The target was an excisionase family DNA binding protein from Streptomycetaceae.

Target sequence: MATKEQATNNEFMSPKELAELLGLPLSSVYGFNAEGTAPRRVRLGRHIRYRRADVEAWLDRHVVDGGAK

Starting nanobody, numbered sequentially along the chain: QVQLVESGGGSVQAGGSLRLSCAASGQTSSIVIAGWFRQAPGKEREGVAALTRDGSYTYYADSVKGRFTVSLDNAKNTVYLQMNSLKPEDTALYYCAATDEDDVDPGRPEDYEYWGQGTQVTVSA

The predicted pose of the binder on its target:
Amino acid sequence: MATKEQATNNEFMSPKELAELLGLPLSSVYGFNAEGTAPRRVRLGRHIRYRRADVEAWLDRHVVDGGAK
Amino acid sequence: QVQLVESGGGSVQAGGSLRLSCAASGQTSSIVIAGWFRQAPGKEREGVAALTRDGSYTYYADSVKGRFTVSLDNAKNTVYLQMNSLKPEDTALYYCAATDEDDVDPGRPEDYEYWGQGTQVTVSA
């Protein structure tokens, strides 16, 4: 018998990995960063990373709903 | 290593045009983003225009949109900046830059590894 563990996602993801998660091209992530509409970023030297929690918080802000019920 | 050499700078009157060139040499096959940056006296270096090698993304600063065009000649390993409708505010030292990393911000000078020496552009009123 086998127990399936939750797929281990990197706690950090690159701009390319974020694009893949969103189903968008990498150029869209470059645009988000340039416009200041991207998730919070972590910089490791010149390399951009996104924390999964910050991506999820950012996605929550982009949810369109009808209001609290 | 990658070497970048800018040319085409000079003095022009407002409303004029200049074309800057940046010839890349060395281990250029790994470069994925190249661009142009500028620094006026007393100001921080800022992004002007940049493009990905595959052409999928082009960055322009708001202050230059519609006036400047960045382009790439892959056969010559040369990046160009066509500057039209120049204004005195465009006066600066212009730098070519390149990176072999795609996990950067194309418009941010701090994210680039390779830099040229700069070419002066002076626009008189």

Every structure and every verdict on binding that follows was predicted by computer, with nothing measured in a lab.

The first step made three swaps in the nanobody: valine in place of Thr52 in CDR2, and tyrosine in place of Glu101 and isoleucine in place of Pro106 in CDR3. Computed binding went up, and this became the working design. Val52 rested against the target's Tyr30, as threonine had. Glu101 had touched only the target's His47, whereas the tyrosine also reached Arg46, whose flat charged group can lie well against an aromatic ring. Ile106 did not hold on to the proline's contact with Tyr30 in this model. Since the swaps came together, none could claim the gain alone.

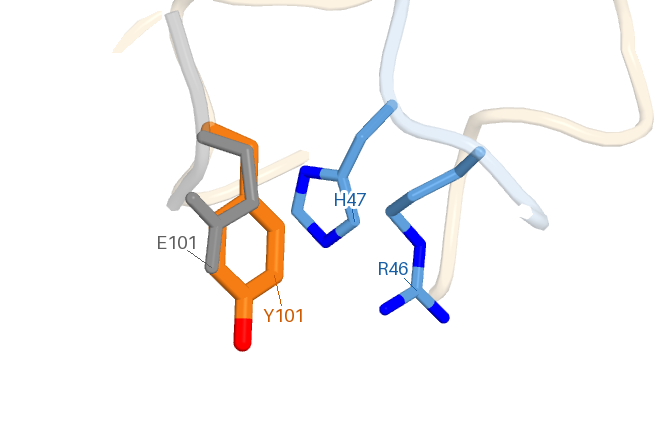
Tyrosine in place of Glu101 beside the target's Arg46 and His47, with the old side chain gray, the new one orange and target residues blue. The close-ups each come from a single predicted structure, whose polar contacts are dashed; the text goes by what most predictions agree on, which may be fewer bonds.

Step two put arginine in place of Asp111 in CDR3, for a large predicted loss. The aspartate had formed a salt bridge with the target's Arg43 and leaned on Arg46. With arginine there, the nanobody could not be placed reliably on the target, probably because a long, positive side chain was unwelcome beside two other arginines. Asp111 stayed.

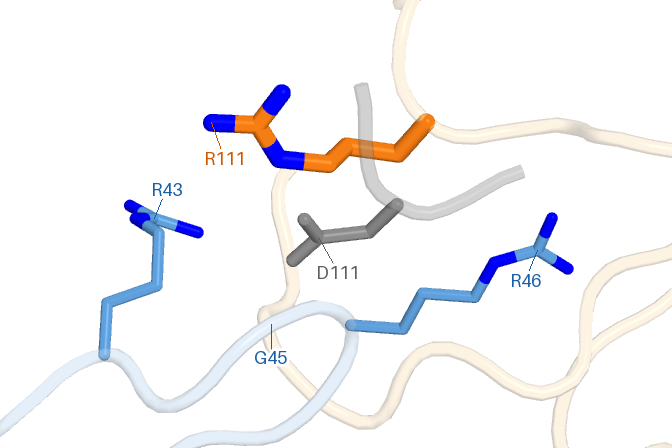
Arginine in place of Asp111, with the target's Arg43, Gly45 and Arg46.

Aspartate in place of Tyr101, the third step, was predicted to impair binding. The shorter side chain still met the target's His47 but no longer reached Arg46. Two other contacts went too, from the nanobody's Asp102 to Leu26 and from its Val104 to Arg46. A negative charge might seem a natural partner for arginine, but reach and a broad surface appeared to count for more here. The tyrosine was kept.

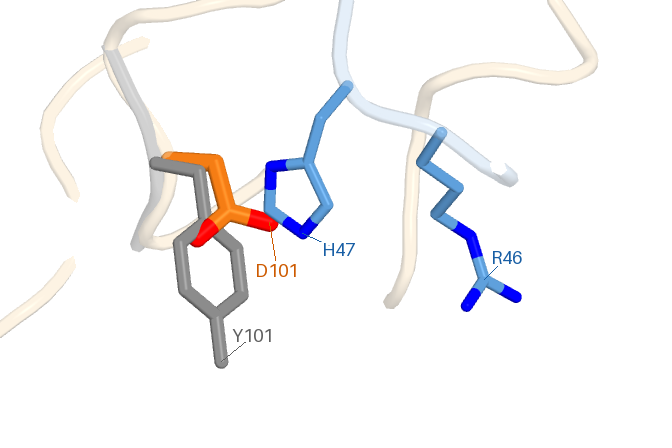
Aspartate in place of Tyr101, next to the target's Arg46 and His47.

Step four tried serine in place of Asp111, and the predicted effect was positive. The serine gave up the salt bridge to the target's Arg43 and only grazed Arg46, so the contacts did not explain the gain. Read alongside step two, the result suggested that this position could do without a negative charge but could not take a bulky positive one. Ser111 joined the working design.

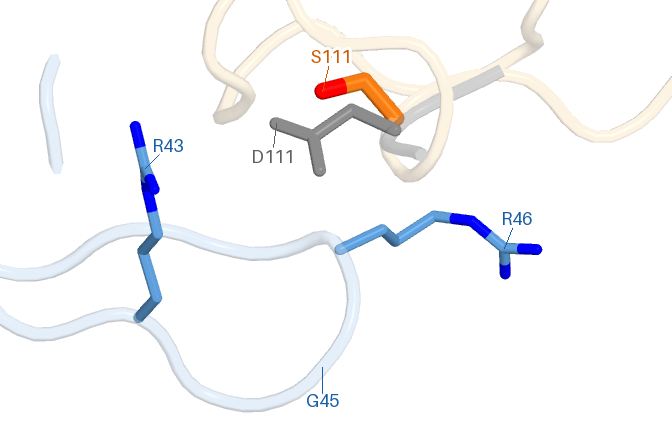
Serine in place of Asp111, with the target's Arg43, Gly45 and Arg46.

In step five, serine in place of Asp102 in CDR3 was predicted to be harmless, with no real gain either. The aspartate's contact with the target's Leu26 disappeared, while a backbone hydrogen bond to Tyr30 survived. A bond made through the main chain can outlast a change of side chain, which may be why so little moved. The swap was not adopted.

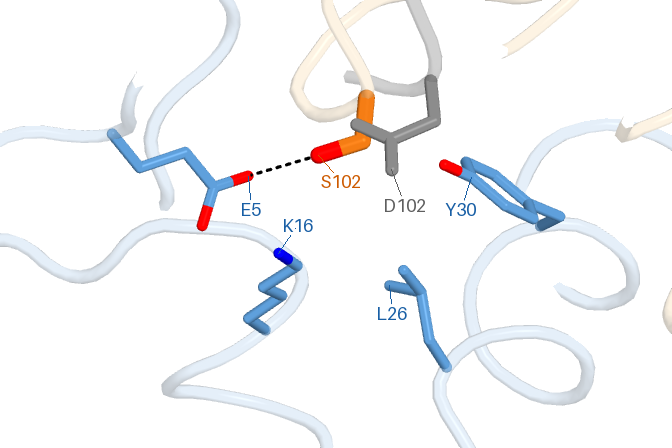
Serine in place of Asp102, shown with the target's Glu5, Lys16, Leu26 and Tyr30.

With glutamine in place of Glu113 in CDR3, step six left computed binding about level. Both residues merely brushed the target's Arg46, so the charge seemed to matter little at this edge of the interface. The neighboring Tyr112 picked up a backbone hydrogen bond to Arg46, to no evident benefit. The working design kept its glutamate.

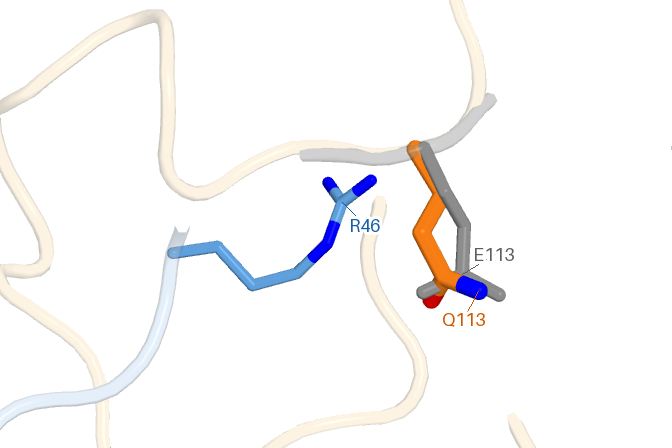
Glutamine in place of Glu113, near the target's Arg46.

Step seven combined tryptophan in place of Arg53 in CDR2, serine in place of Asp102 and glutamine in place of Glu113. The predicted effect was neutral. Neither arginine nor tryptophan at position 53 made lasting contact with the target. The other two swaps behaved as they had singly: Ser102 let go of Leu26 but kept its bond to Tyr30, and with Gln113 present, Tyr112 again bonded to Arg46. The set was not carried forward.

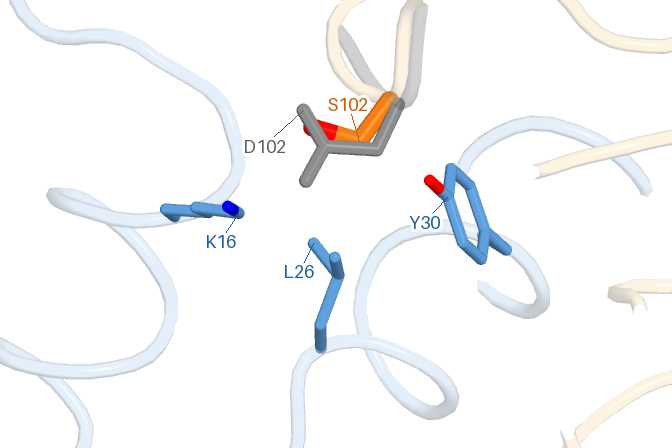
Serine in place of Asp102, with the target's Lys16, Leu26 and Tyr30.

The eighth step placed three swaps in CDR3: phenylalanine in place of Tyr101, tyrosine in place of Asp105 and glycine in place of Ser111. Computed binding fell sharply, and no dependable model of the complex emerged. Asp105 had formed salt bridges with the target's Arg41 and Arg43 while resting on Ile48, and a bulky neutral ring could not replace that charge pairing. This made it the likeliest culprit, although the missing hydroxyl at 101 or a floppier backbone at 111 could have contributed. All three were dropped.

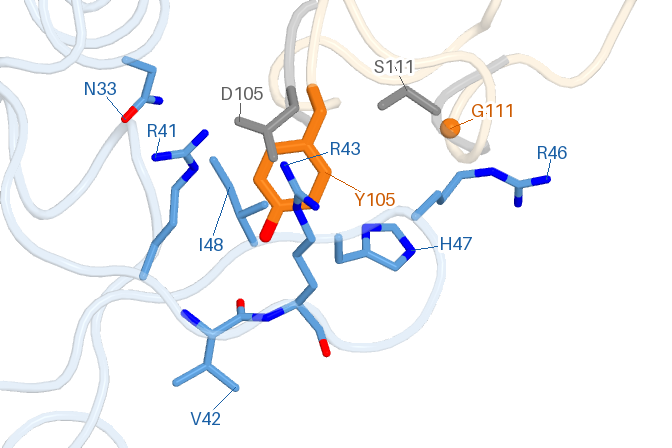
Tyrosine in place of Asp105 and glycine in place of Ser111, overlaid on the earlier pose near the target's Arg41, Arg43, Arg46 and Ile48.

Step nine brought lysine in place of Ser56 in CDR2, asparagine in place of Asp102 and tyrosine in place of Asp103 in CDR3. It was predicted to be very harmful and left the binding position uncertain. Asp103 had been richly connected to the target: it lay against Pro15 and His47, hydrogen bonded to His47, paired backbone to backbone with Ile48 and formed a salt bridge with Arg49. Tyrosine would remove the charge and probably crowd that spot. Ser56 had only skimmed Ser27, and position 102 had already tolerated a change, but the blame could not be separated. The working design stood.

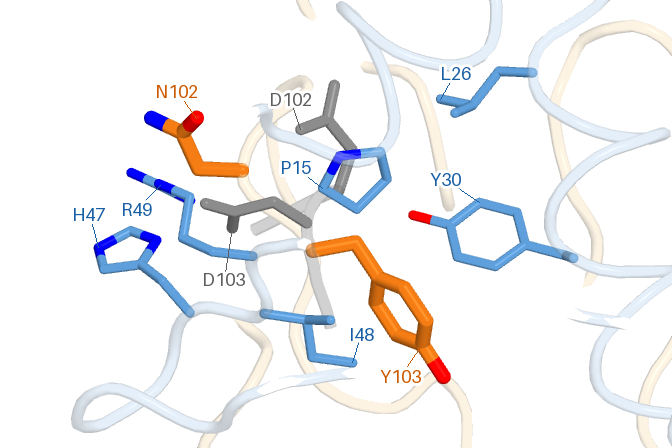
Tyrosine in place of Asp103 and asparagine in place of Asp102, with the target's Pro15, Leu26, Tyr30, His47, Ile48 and Arg49.

Isoleucine in place of Tyr57 in CDR2, threonine in place of Arg108 in CDR3 and alanine in place of Ser111 made up step ten, which gave a large predicted loss. Tyr57 had covered Ser27, Tyr30 and Gly31 on a target helix, where glycine leaves room for a flat ring to lie close. Isoleucine held none of these contacts. Thr108 scarcely reached the target's Arg43, against which Arg108 had packed despite their like charges, and Ala111 stayed as marginal as serine. The nanobody's Ile33 gained a contact with Tyr30, apparently too little to compensate. None of the swaps was kept.

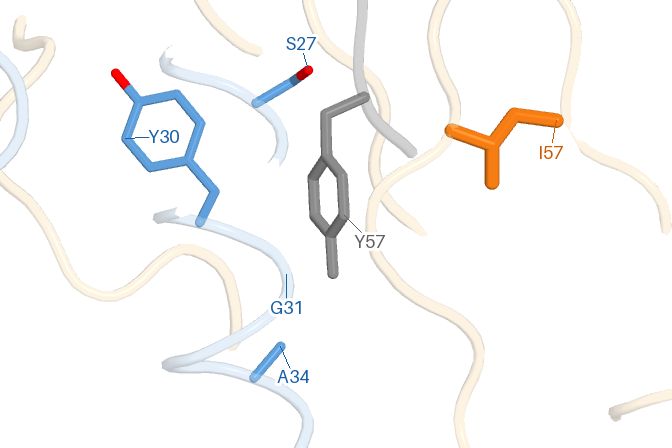
Isoleucine in place of Tyr57, facing the target's Ser27, Tyr30, Gly31 and Ala34.

Step eleven tried tyrosine in place of Val52, with methionine in place of Val104 and leucine in place of Ile106 in CDR3. These were predicted to impair binding severely, and the model found no convincing fit. In the working design, Val52 and by now Ile106 both sat against the target's Tyr30, and Val104 against Arg46. All three were compact side chains that branch near the backbone, so larger or differently shaped ones may have fitted poorly. The earlier residues remained.

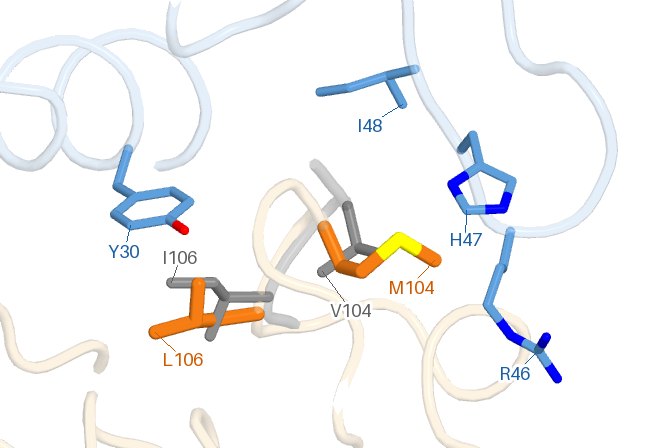
Methionine in place of Val104 and leucine in place of Ile106, overlaid on the earlier pose with the target's Tyr30, Arg46, His47 and Ile48.

Step twelve joined tryptophan in place of Arg53 and serine in place of Asp102 with proline in place of Gly107 in CDR3. The result was a predicted gain, and all three entered the working design. The contacts offered no explanation: positions 53 and 107 had no steady hold on the target before or after, and Ser102 kept only the backbone bond to Tyr30. The first two swaps had been part of the neutral seventh step, which pointed toward the proline. It may have stiffened the loop in a useful shape, though it was never tested alone.

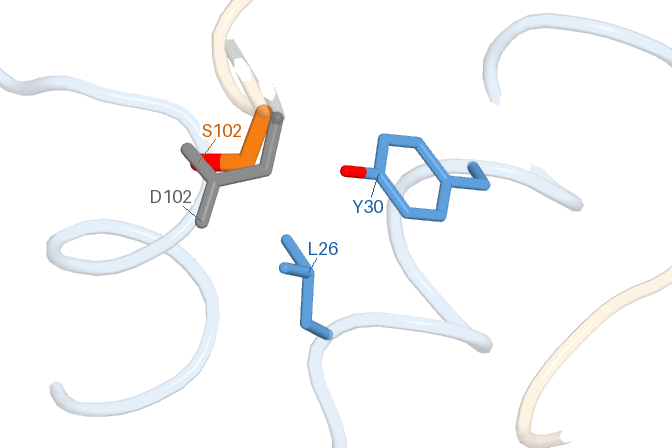
Serine in place of Asp102, beside the target's Leu26 and Tyr30.

In step thirteen came valine in place of Tyr57, threonine in place of Asp105 and asparagine in place of Ser111. Computed binding dropped steeply, with no trustworthy placement of the nanobody. The set removed both the ring lying on the target's helix and the charge that paired with its Arg41 and Arg43. Either could plausibly account for the loss, while Ser111 had hardly been touching the target. The swaps were discarded.

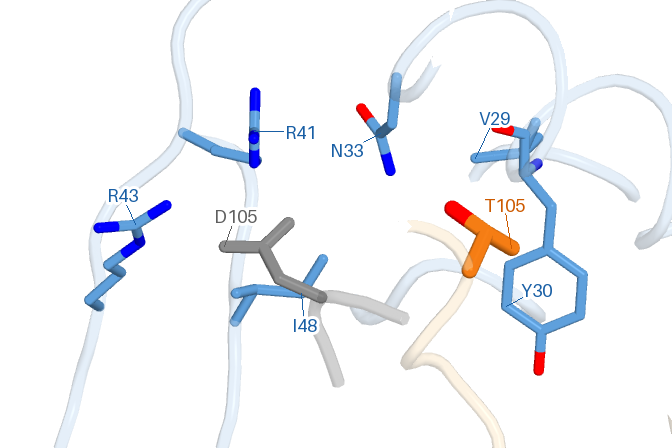
Threonine in place of Asp105, overlaid on the earlier pose among target residues including Arg41, Arg43 and Ile48.

Alanine in place of Ser102, step fourteen, made little predicted difference. The backbone hydrogen bond to the target's Tyr30 persisted, as it had with aspartate and serine, supporting the idea that the main chain did the work here. Serine stayed in the working design.

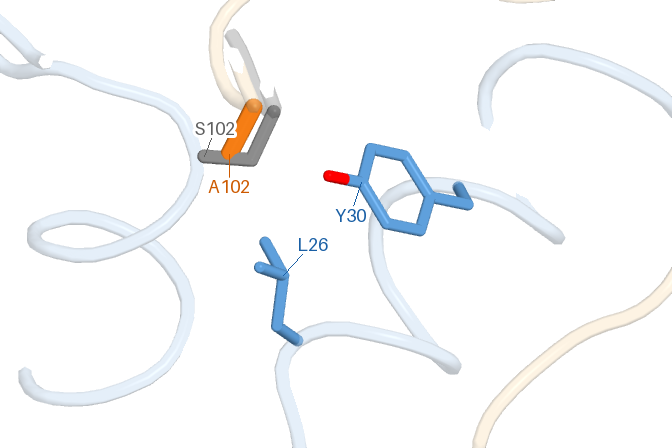
Alanine in place of Ser102, with the target's Leu26 and Tyr30.

Step fifteen put glutamate in place of Asp103, and the predicted effect was strongly negative. The charge was the same and the side chain just one carbon longer, yet the bonds to the target's His47, Ile48 and Arg49 all vanished. The glutamate still touched Pro15, but now hydrogen bonded to Ser14 and the backbone of Lys16. Elsewhere, the nanobody's Val104 lost Arg46, while its Asp100 gained a salt bridge to Arg46 and its Tyr101 a hydrogen bond to His47. These new links did not make up the difference, suggesting that the site depended on aspartate's exact length. Asp103 was retained.

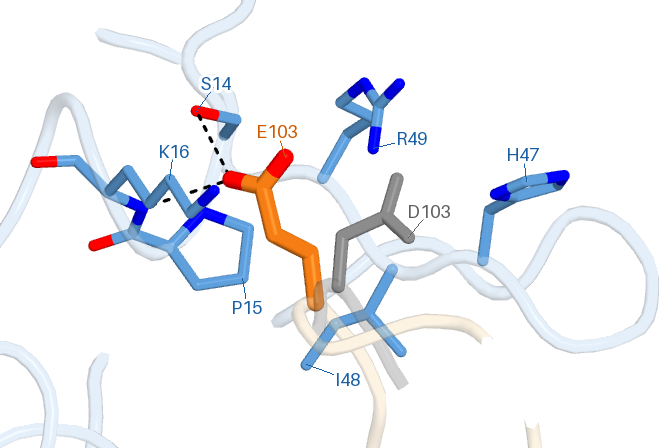
Glutamate in place of Asp103, with the target's Ser14, Pro15, Lys16, His47, Ile48 and Arg49.

The sixteenth step used glutamate in place of Tyr57, phenylalanine in place of Asp103 and phenylalanine in place of Tyr112 in CDR3. It was predicted to be highly harmful, and the complex could not be modelled with confidence. Tyr112 had made only glancing contact with the target's Arg46, so suspicion fell on the other two swaps. One put a charge where a ring had covered the helix, and the other put a nonpolar ring where a charge had met Arg49. The working design was unchanged.

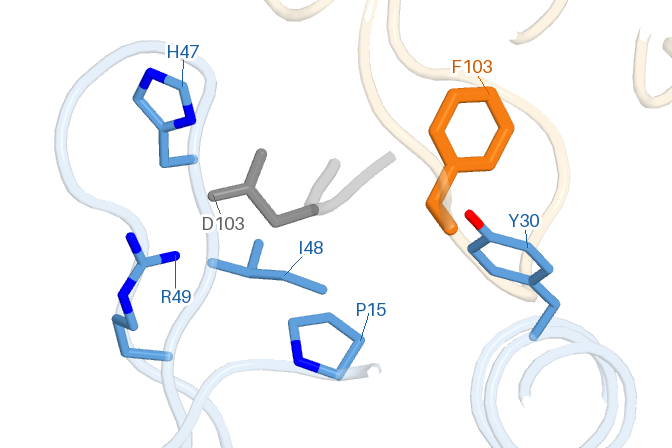
Phenylalanine in place of Asp103, overlaid on the earlier pose with the target's Pro15, Tyr30, His47, Ile48 and Arg49.

Step seventeen introduced tyrosine in place of Ser56, and computed binding went far down. The serine had only just reached the target's Ser27, yet the variant had no reliable binding position. So faint a contact did not explain the loss. A large side chain may have crowded the helix or disturbed CDR2, which would also fit the lysine in step nine. Ser56 was kept.

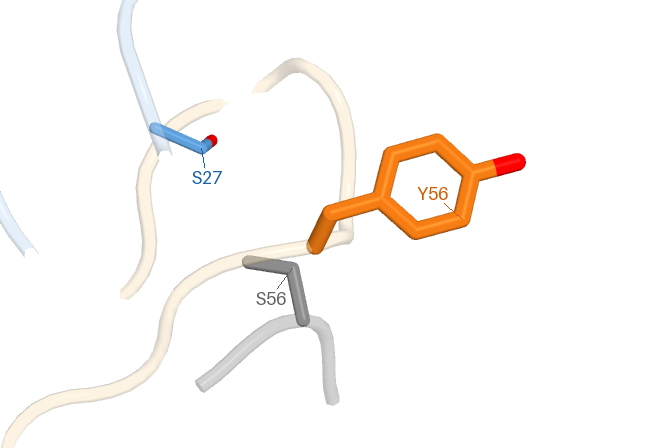
Tyrosine in place of Ser56, near the target's Ser27.

The best design overall was the one from step twelve, carrying Val52, Trp53, Tyr101, Ser102, Ile106, Pro107 and Ser111. It was predicted to bind far better than the starting nanobody, with a confidently modelled interface.

Final sequence: QVQLVESGGGSVQAGGSLRLSCAASGQTSSIVIAGWFRQAPGKEREGVAALVWDGSYTYYADSVKGRFTVSLDNAKNTVYLQMNSLKPEDTALYYCAATDYSDVDIPRPESYEYWGQGTQVTVSA

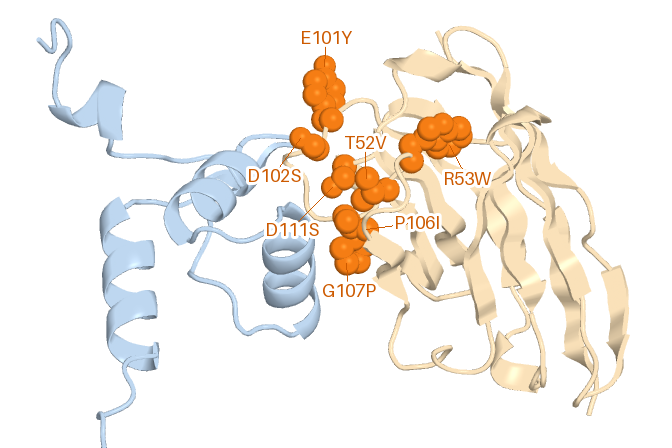
The whole final complex, with the target pale blue, the nanobody pale orange and the side chains that differ from the start as orange spheres.

The predictions favored a binder that gripped two parts of this target. On the helix around the target's Tyr30, they favored a broad ring at nanobody position 57 and compact nonpolar residues at 52 and 106, with Tyr59 resting on Ala34, although this evidence came from combined swaps. Position 102 supplied a backbone bond and accepted aspartate, serine or alanine.

Along the target's arginine-rich stretch from Arg41 to Arg49, the clearest preference was for aspartate at 103, where even glutamate was a large predicted loss. The models also favored tyrosine over aspartate at 101 against Arg46 and His47, and the best design kept Asp105 between Arg41 and Arg43, Val104 on Arg46 and Arg108 on Arg43. Behind these contacts, proline at 107 may have steadied the loop.

The things to avoid, by these predictions, were bulk at 56, arginine at 111, and sets of swaps that removed Tyr57, Asp103 or Asp105. Negative charge was favored only where it fitted precisely: at 111, a small neutral serine gave better computed binding than an aspartate with a salt bridge.